# Changing a minibinder residue by residue against an ArdA-like antirestriction protein

The target, an ArdA-like antirestriction protein from Immanueltrevirus (possibly one domain of it): MELFWKNADTHDYNDGGGLDLSDVWAEPTVYDADDLFVAVVHHIALWALEKDYSMDRIVGFTLDHDGDEVEISSTAGDWTWLKEVCEVVVYDESDGSIPICAVLGSIKDTLWSQFNFDSIKDLEDTYSQEWSGDYQDFAKDQMENSGEDLPEHLEYYFNYQDYGEHLIESDYTIIEFANEEFLFYNS

The starting design, a 67-residue minibinder: MSKKEKRRELFKDFLDLMDSFVEEYQALKRMLEEGDGENSEELKEMIEEIEEKMDEAKEEFKRKLRQ

Here is the predicted structure of the unmutated complex.
Amino acid sequence: MELFWKNADTHDYNDGGGLDLSDVWAEPTVYDADDLFVAVVHHIALWALEKDYSMDRIVGFTLDHDGDEVEISSTAGDWTWLKEVCEVVVYDESDGSIPICAVLGSIKDTLWSQFNFDSIKDLEDTYSQEWSGDYQDFAKDQMENSGEDLPEHLEYYFNYQDYGEHLIESDYTIIEFANEEFLFYNS
Amino acid sequence: MSKKEKRRELFKDFLDLMDSFVEEYQALKRMLEEGDGENSEELKEMIEEIEEKMDEAKEEFKRKLRQ
């Protein structure tokens, strides 16, 4: 996962910088997200020194995962989001329980810098599953998991498609990232 | 003030401190480049002090986070 940024005067990544966050995570002094945050800030400071540029003039932070981008912030001097980015990277590197694309999709949908995402734990509490788009199968799985059994003769008349559409529309939010879809419970 | 809000302030203070060190370093580097060499050893020593202060600030910030 790579972090990119721009020069505030040009708004062009060719005049900006980049940092491979997996490489920073691999550094011997980095053990958690707080360590990663400090290391990332230090690397960006060293970039600013090399370019003869002030850190508060950096804009347009973008997170890239395998070619799919999440724009994080376009406001110069606003770095309040960086700690949460570090938590996302640590989560990805530790093989967390929800797919990283579901995390990135949720953040992209809510605009990272506008919402105070406190931790990925809030996302884990609301994550349900990958979404195939098949409402009938979803409805059948939900009924099986709840222990509800339809008699065989009534099953022929039950509209699983309508029930699945109702469940999704009322209780879930669909999040998309990198041509994948995910279900989160409405909170 | 919540614990989370206090931590966010610490992170912002660290960013501001690092930015101030970058600005001072750049000012000294320009002085070294524009000079005729008369003060070059003093300016190099001052630049090294800033690099050391950046490393110290990083370690002190880690300690503050862990109490």

The site centred on a target helix bearing F37, V38, V41, H42, A45, A48 and L49, with M55 and W79 alongside. Around this largely nonpolar surface lay the acidic D34, D35, D52, D56 and D118, as well as K83. The binder laid its first helix along the site, while its second helix met the region around target D34 and V38.

All structures and changes in binding described here were computed, and none was measured. Each candidate carried one change and was compared with the working design, meaning the best sequence up to that point.

## The middle and far end of helix 1

For predicted binding to the target, V22Y was detrimental. Binder V22 had nestled among target A45, A48, L49 and M55, where a small branched side chain could fill a shallow hollow. The tyrosine candidate gave no reliable bound structure, so its contacts could not be read. The ring was probably too bulky for the space, and valine stayed.

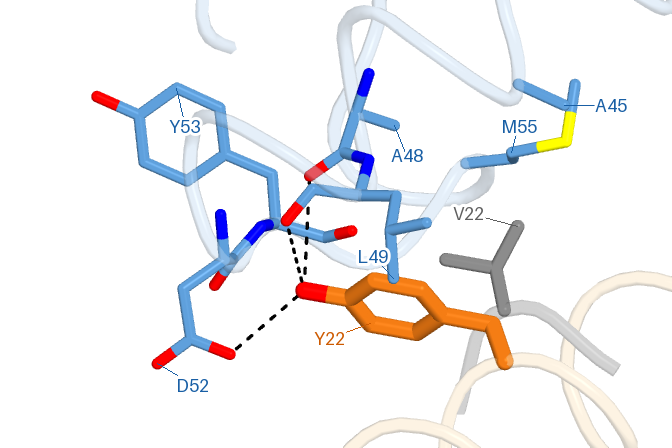
V22Y beside target A45, A48, L49 and M55, with the old side chain in gray, the new one in orange and target residues in blue. Only one of the repeated predictions is pictured each time, with dashes for its possible hydrogen bonds; the text follows the consensus of the predictions, so the two can differ.

The computed effect of D19F on binding was strongly favorable. Binder D19 had hydrogen-bonded to target S54 and the backbone of M55, but it also held a negative charge close to target D56. Phenylalanine gave up those bonds and lay against M55, D56 and W79. Elsewhere, binder F14 reached target F37, and binder K62 paired with target D35. Relieving the repulsion while covering nonpolar surface likely outweighed the lost bonds. D19F entered the working design.

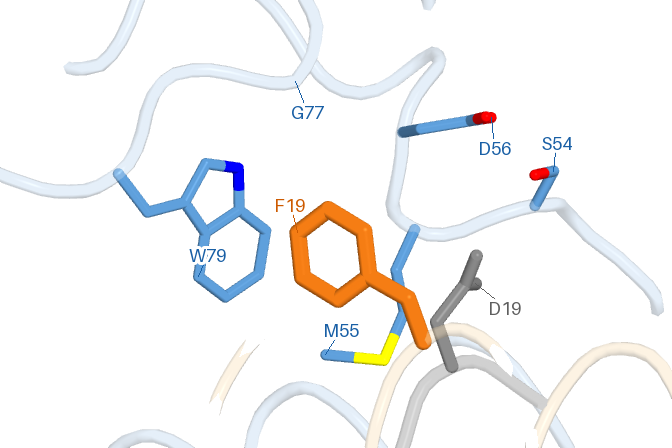
D19F with target S54, M55, D56, G77 and W79.

Set against that new working design, Q26N was indistinguishable in predicted binding. Binder Q26 had touched target D52 and hydrogen-bonded to the backbones of A48 and Y53. The shorter amide kept D52 and Y53 but lost A48, while binder E23 no longer sat near the like charge of target D56. These small shifts may have cancelled or simply mattered little. Glutamine was retained.

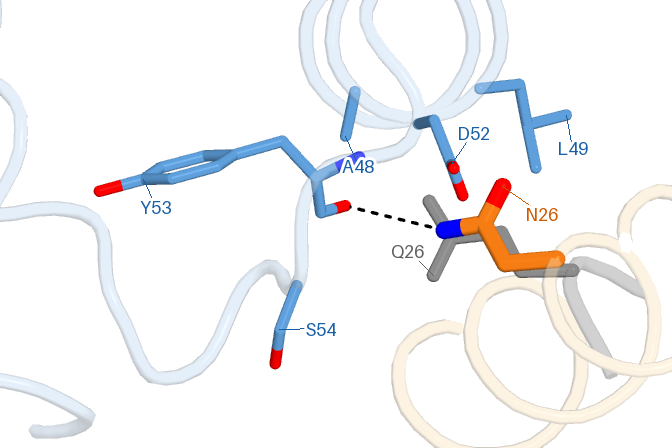
Q26N with target A48, L49, D52, Y53 and S54.

## Helix 1 along the acidic edge and the W79 patch

R7K left the modelled interaction with the target essentially alone. Binder R7 had formed a salt bridge with target D34, and lysine did the same, though with its charge near target K83. Either basic side chain seemed able to serve, and the working design kept arginine.

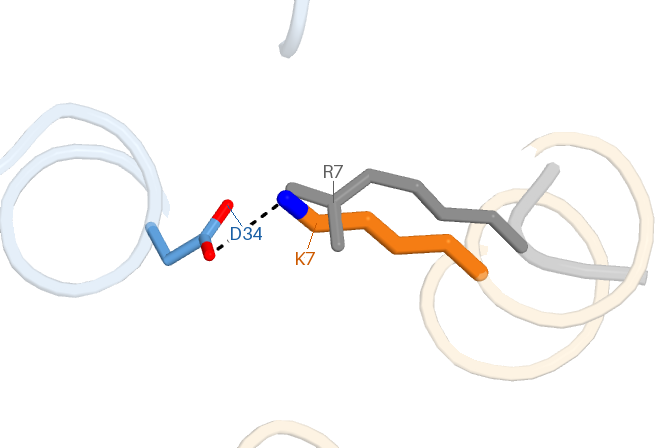
R7K with target D34.

With F19V, the interaction was predicted to be disfavored. The binder's phenylalanine had spanned target M55, D56 and W79, whereas valine reached only M55. Since valine was also uncharged and nonpolar, this suggested that the position needed reach and surface area as well. F19 stayed.

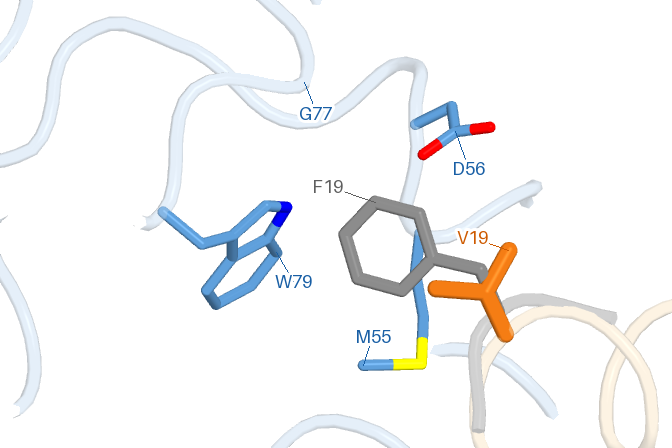
F19V with target M55, D56, G77 and W79.

For modelled binding, F11R was highly beneficial. Binder F11 had rested against target F37 and K83. Arginine preserved both contacts and added a salt bridge to target D118, despite bringing a positive charge near K83. Its long aliphatic stem could apparently take over the ring's packing while its charged tip served the acidic edge. F11R was carried forward alongside D19F.

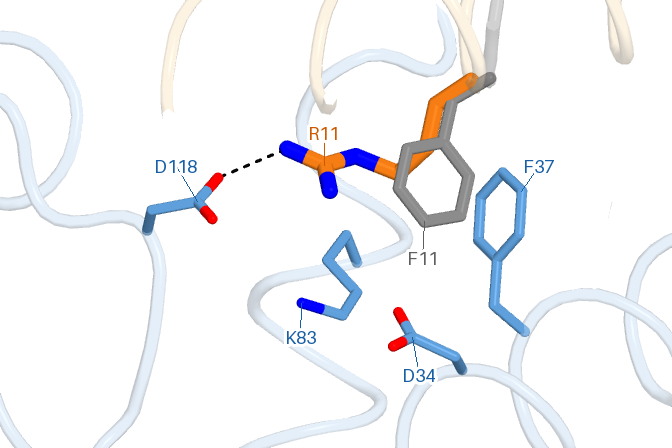
F11R with target D34, F37, K83 and D118.

The prediction for F19W came out unfavorable. In the updated working design, binder F19 touched target M55, D56, G77 and W79. Tryptophan kept all but D56, and farther along the helix binder Q26 lost touch with target D52. The larger ring may have fitted less neatly and nudged the helix, so the change was dropped.

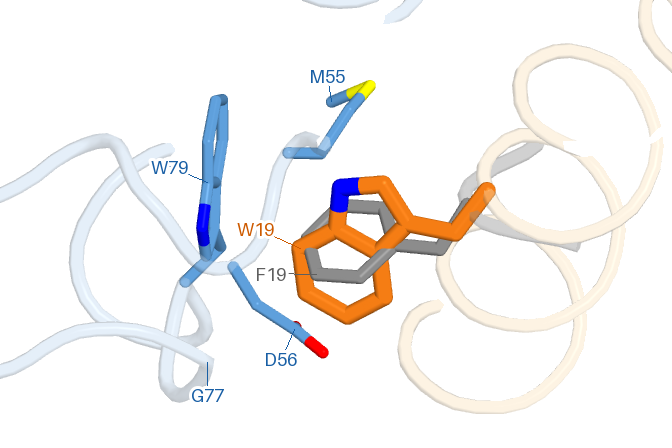
F19W with target M55, D56, G77 and W79.

## The V38 ridge and the neighboring patch

When K58N was compared with the working design, its predicted binding proved inferior. Binder K58, on helix 2, had lain across target V38 and H42 and hydrogen-bonded to the histidine. Asparagine kept the bond and the V38 contact but no longer packed against H42. The loss of lysine's long stem, or of its positive charge near an acidic target, could explain the decline. Lysine remained.

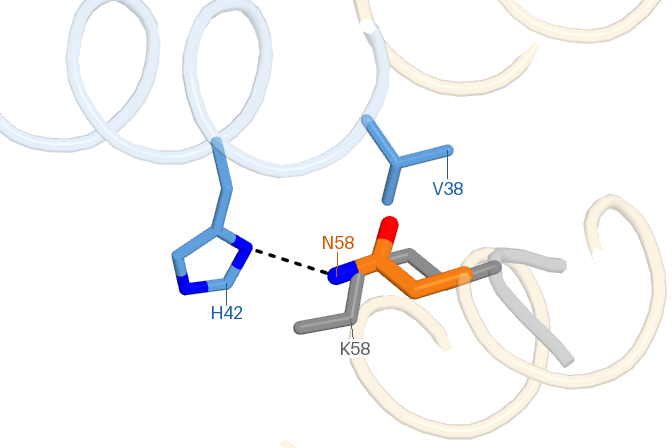
K58N with target V38 and H42.

Back on helix 1, F19L weakened the computed interaction. Leucine touched only target D56, giving up the ring's contacts with M55, G77 and W79. Binder M54 gained a contact with target L49, but binder F14 lost target F37, and the bridge from binder K62 to target D35 disappeared. Taken with valine and tryptophan, this suggested that the patch preferred the particular size and flat shape of phenylalanine, which was kept.

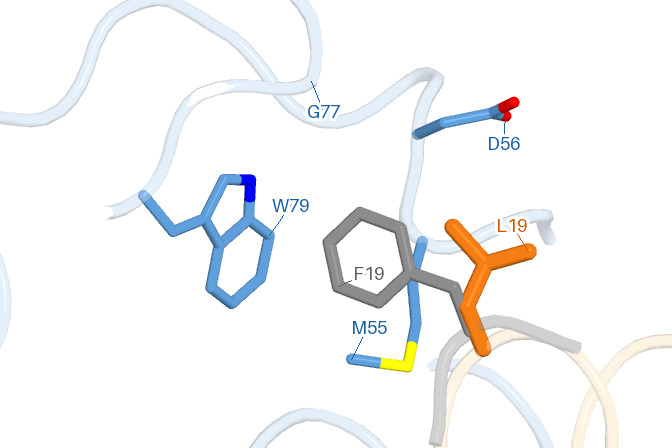
F19L with target M55, D56, G77 and W79.

Under F61V, interaction with the target was predicted to be favored. Binder F61 had packed against target F37 and V38, and valine retained only V38. Binder R11 gained a salt bridge to target D34, while binder K62 exchanged its bridge to target D35 for a hydrogen bond to the backbone of T29. Binder F14 also lost target F37. Removing the ring may have let the helices settle differently, though the contacts alone did not establish why this helped. F61V joined the working design.

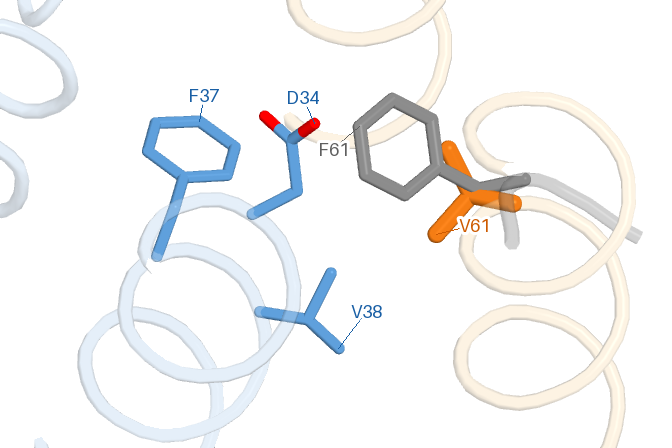
F61V with target D34, F37 and V38.

## The charged rim and the surface around V41

As far as predicted binding went, R7L was neutral. By now binder R7 bridged to both target D34 and D118, while sitting near K83. Leucine only grazed D118. Losing the bridges may have cost little because binder R11 already served the same aspartates, and because the repulsion from K83 went away too. R7 was left in place.

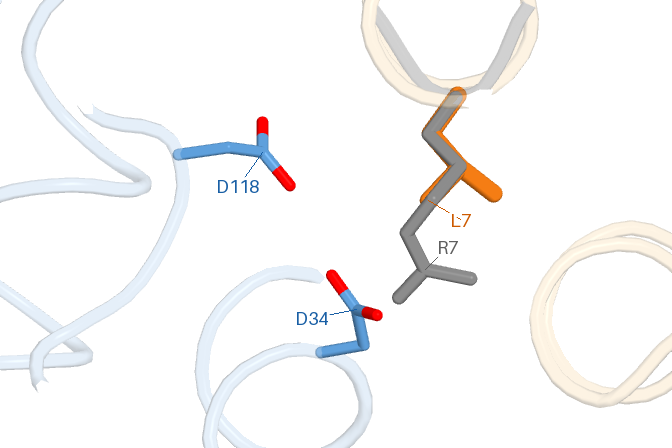
R7L with target D34 and D118.

The modelled effect of L15Q was unfavorable. Binder L15 had fitted among target F37, V41 and W79, but glutamine held on only to W79. Near the start of the helix, binder K4 traded its bonds to target N116 and D122 for a bridge to D118, which binder R7 lost. A polar amide was probably a poor match for this hydrophobic pocket, and leucine stayed.

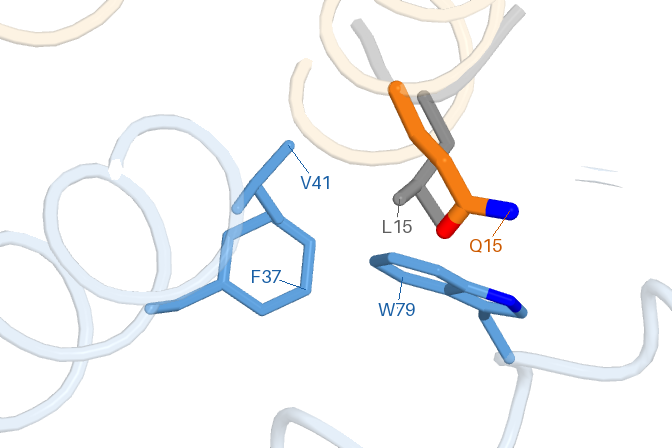
L15Q with target F37, V41 and W79.

Measured only by prediction against the working design, K62A bound about equally well. Binder K62 had hydrogen-bonded to the backbone of target T29 and leaned on D35 and V38, whereas alanine scarcely reached D35. Binder D55 replaced binder K58 as the hydrogen-bond partner of target H42, and binder R7 lost its bridge to target D118. The lysine's peripheral contacts seemed dispensable, but with no clear gain the change was not adopted.

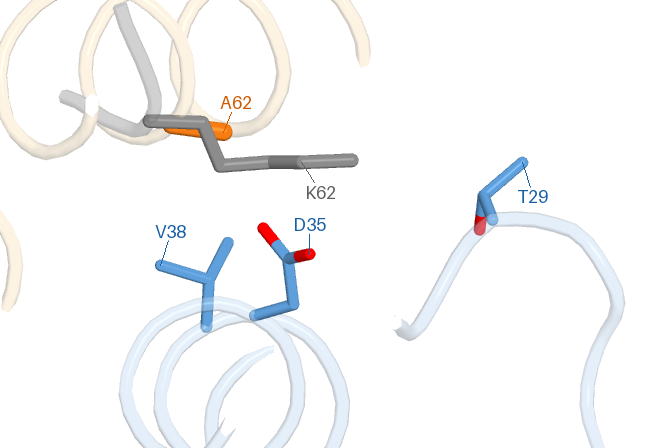
K62A with target T29, D35 and V38.

R66K made no real difference to the predicted interaction. Binder R66, near the end of helix 2, had paired with target D35, and lysine paired with both D32 and D35. Salt bridges at a protein's edge compete with water and often contribute little, which may be why the added one brought no benefit. Arginine was retained.

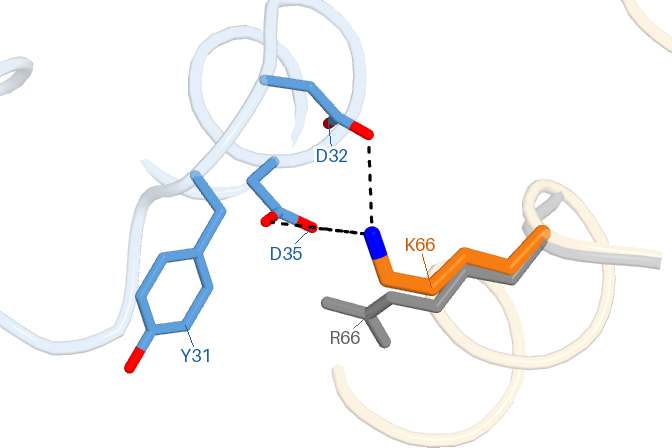
R66K with target Y31, D32 and D35.

With L15S, binding was expected to be disfavored. In place of leucine's packing against target F37, V41 and W79, serine made only a glancing contact with V41. Binder K4 and R7 rearranged as they had with glutamine. The small polar side chain likely left the pocket underfilled, and the working design kept L15.

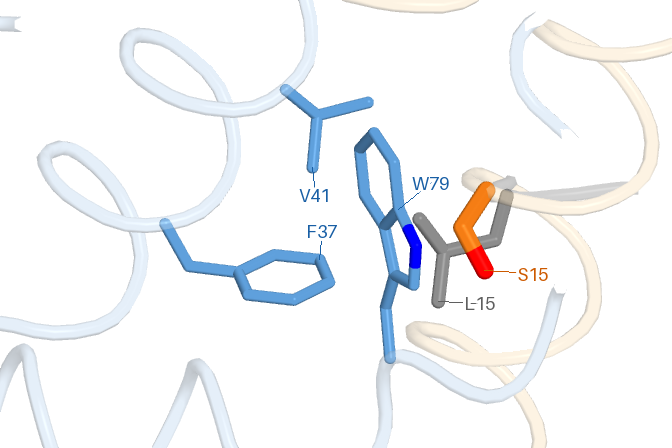
L15S with target F37, V41 and W79.

For computed binding, F14Y was neutral. Tyrosine preserved binder F14's packing against target V38 and V41 and added a hydrogen bond to the backbone of V38. Binder Q26, D55 and K62 gained contacts with target Y53, H42 and T29, respectively. Meanwhile binder K4 lost its bonds to target N116 and D122, and binder R7 lost its bridge to target D118. Those losses had also accompanied the changes at position 15, so they may not have been what hurt there. Either ring seemed acceptable, and F14 stayed.

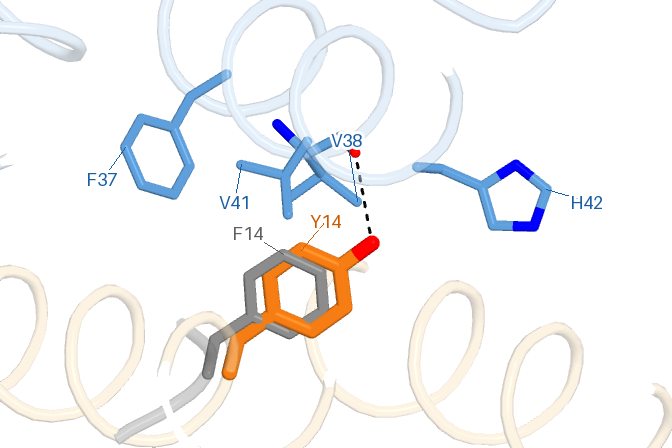
F14Y with target F37, V38, V41 and H42.

The predicted effect of L15Y on binding was unfavorable. Tyrosine packed against target M55 and W79 and hydrogen-bonded to W79, but abandoned leucine's contacts with F37 and V41. The same bonds from binder K4 and R7 were lost again. Glutamine, serine and tyrosine had all failed to pack properly against F37 and V41, suggesting that leucine's fit there was the common thread. The change was not kept.

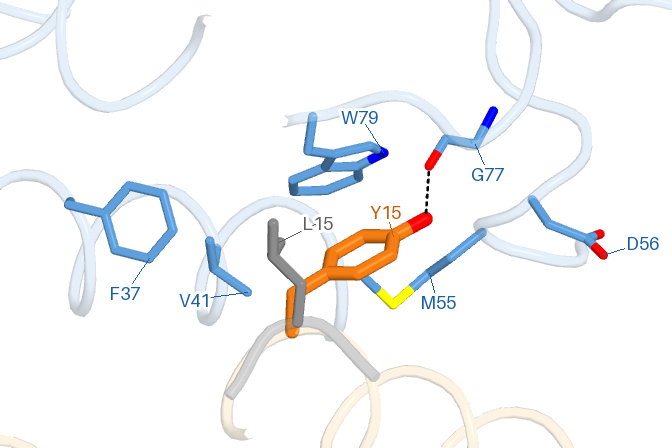
L15Y with target F37, V41, M55, D56, G77 and W79.

## The whole interface

The best design overall carried F11R/D19F/F61V. Its predicted binding was far better than that of the starting design, and its interface was modelled with confidence.

Its sequence: MSKKEKRRELRKDFLDLMFSFVEEYQALKRMLEEGDGENSEELKEMIEEIEEKMDEAKEEVKRKLRQ

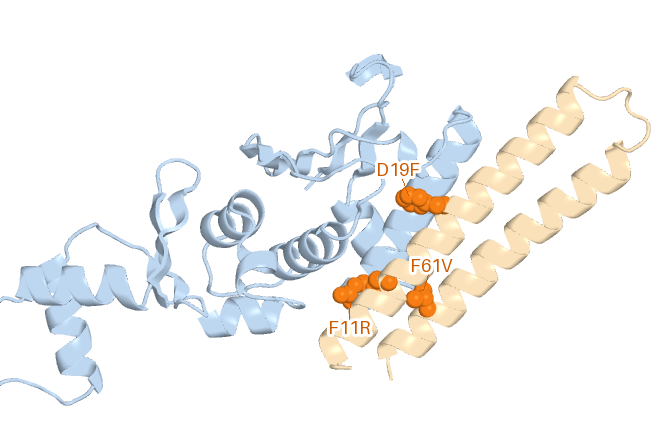
The final complex, with the target in pale blue, the binder in pale orange and the side chains that differ from the start as orange spheres.

The predictions favored a closely fitted nonpolar face on binder helix 1. That meant leucine at 15 against target F37, V41 and W79, phenylalanine at 19 across target M55, G77 and W79, and a compact valine at 22 beside target A45 and L49. Position 14 accepted phenylalanine or tyrosine. Binder M18 and Y25 also lined this face but were never varied.

At the acidic edge, the predictions favored arginine at binder position 11, where it could both pack against target F37 and reach D34 and D118. On helix 2, they preferred lysine at 58 over target V38 and H42, and valine over phenylalanine at 61. Positions 7, 26, 62 and 66 tolerated the substitutions tried, even when a salt bridge or hydrogen bond was lost.

The choices the predictions argued against were aspartate at binder position 19 next to target D56, smaller aliphatic residues or tryptophan in that same spot, polar or bulky replacements at 15, tyrosine at 22, and a short amide at 58.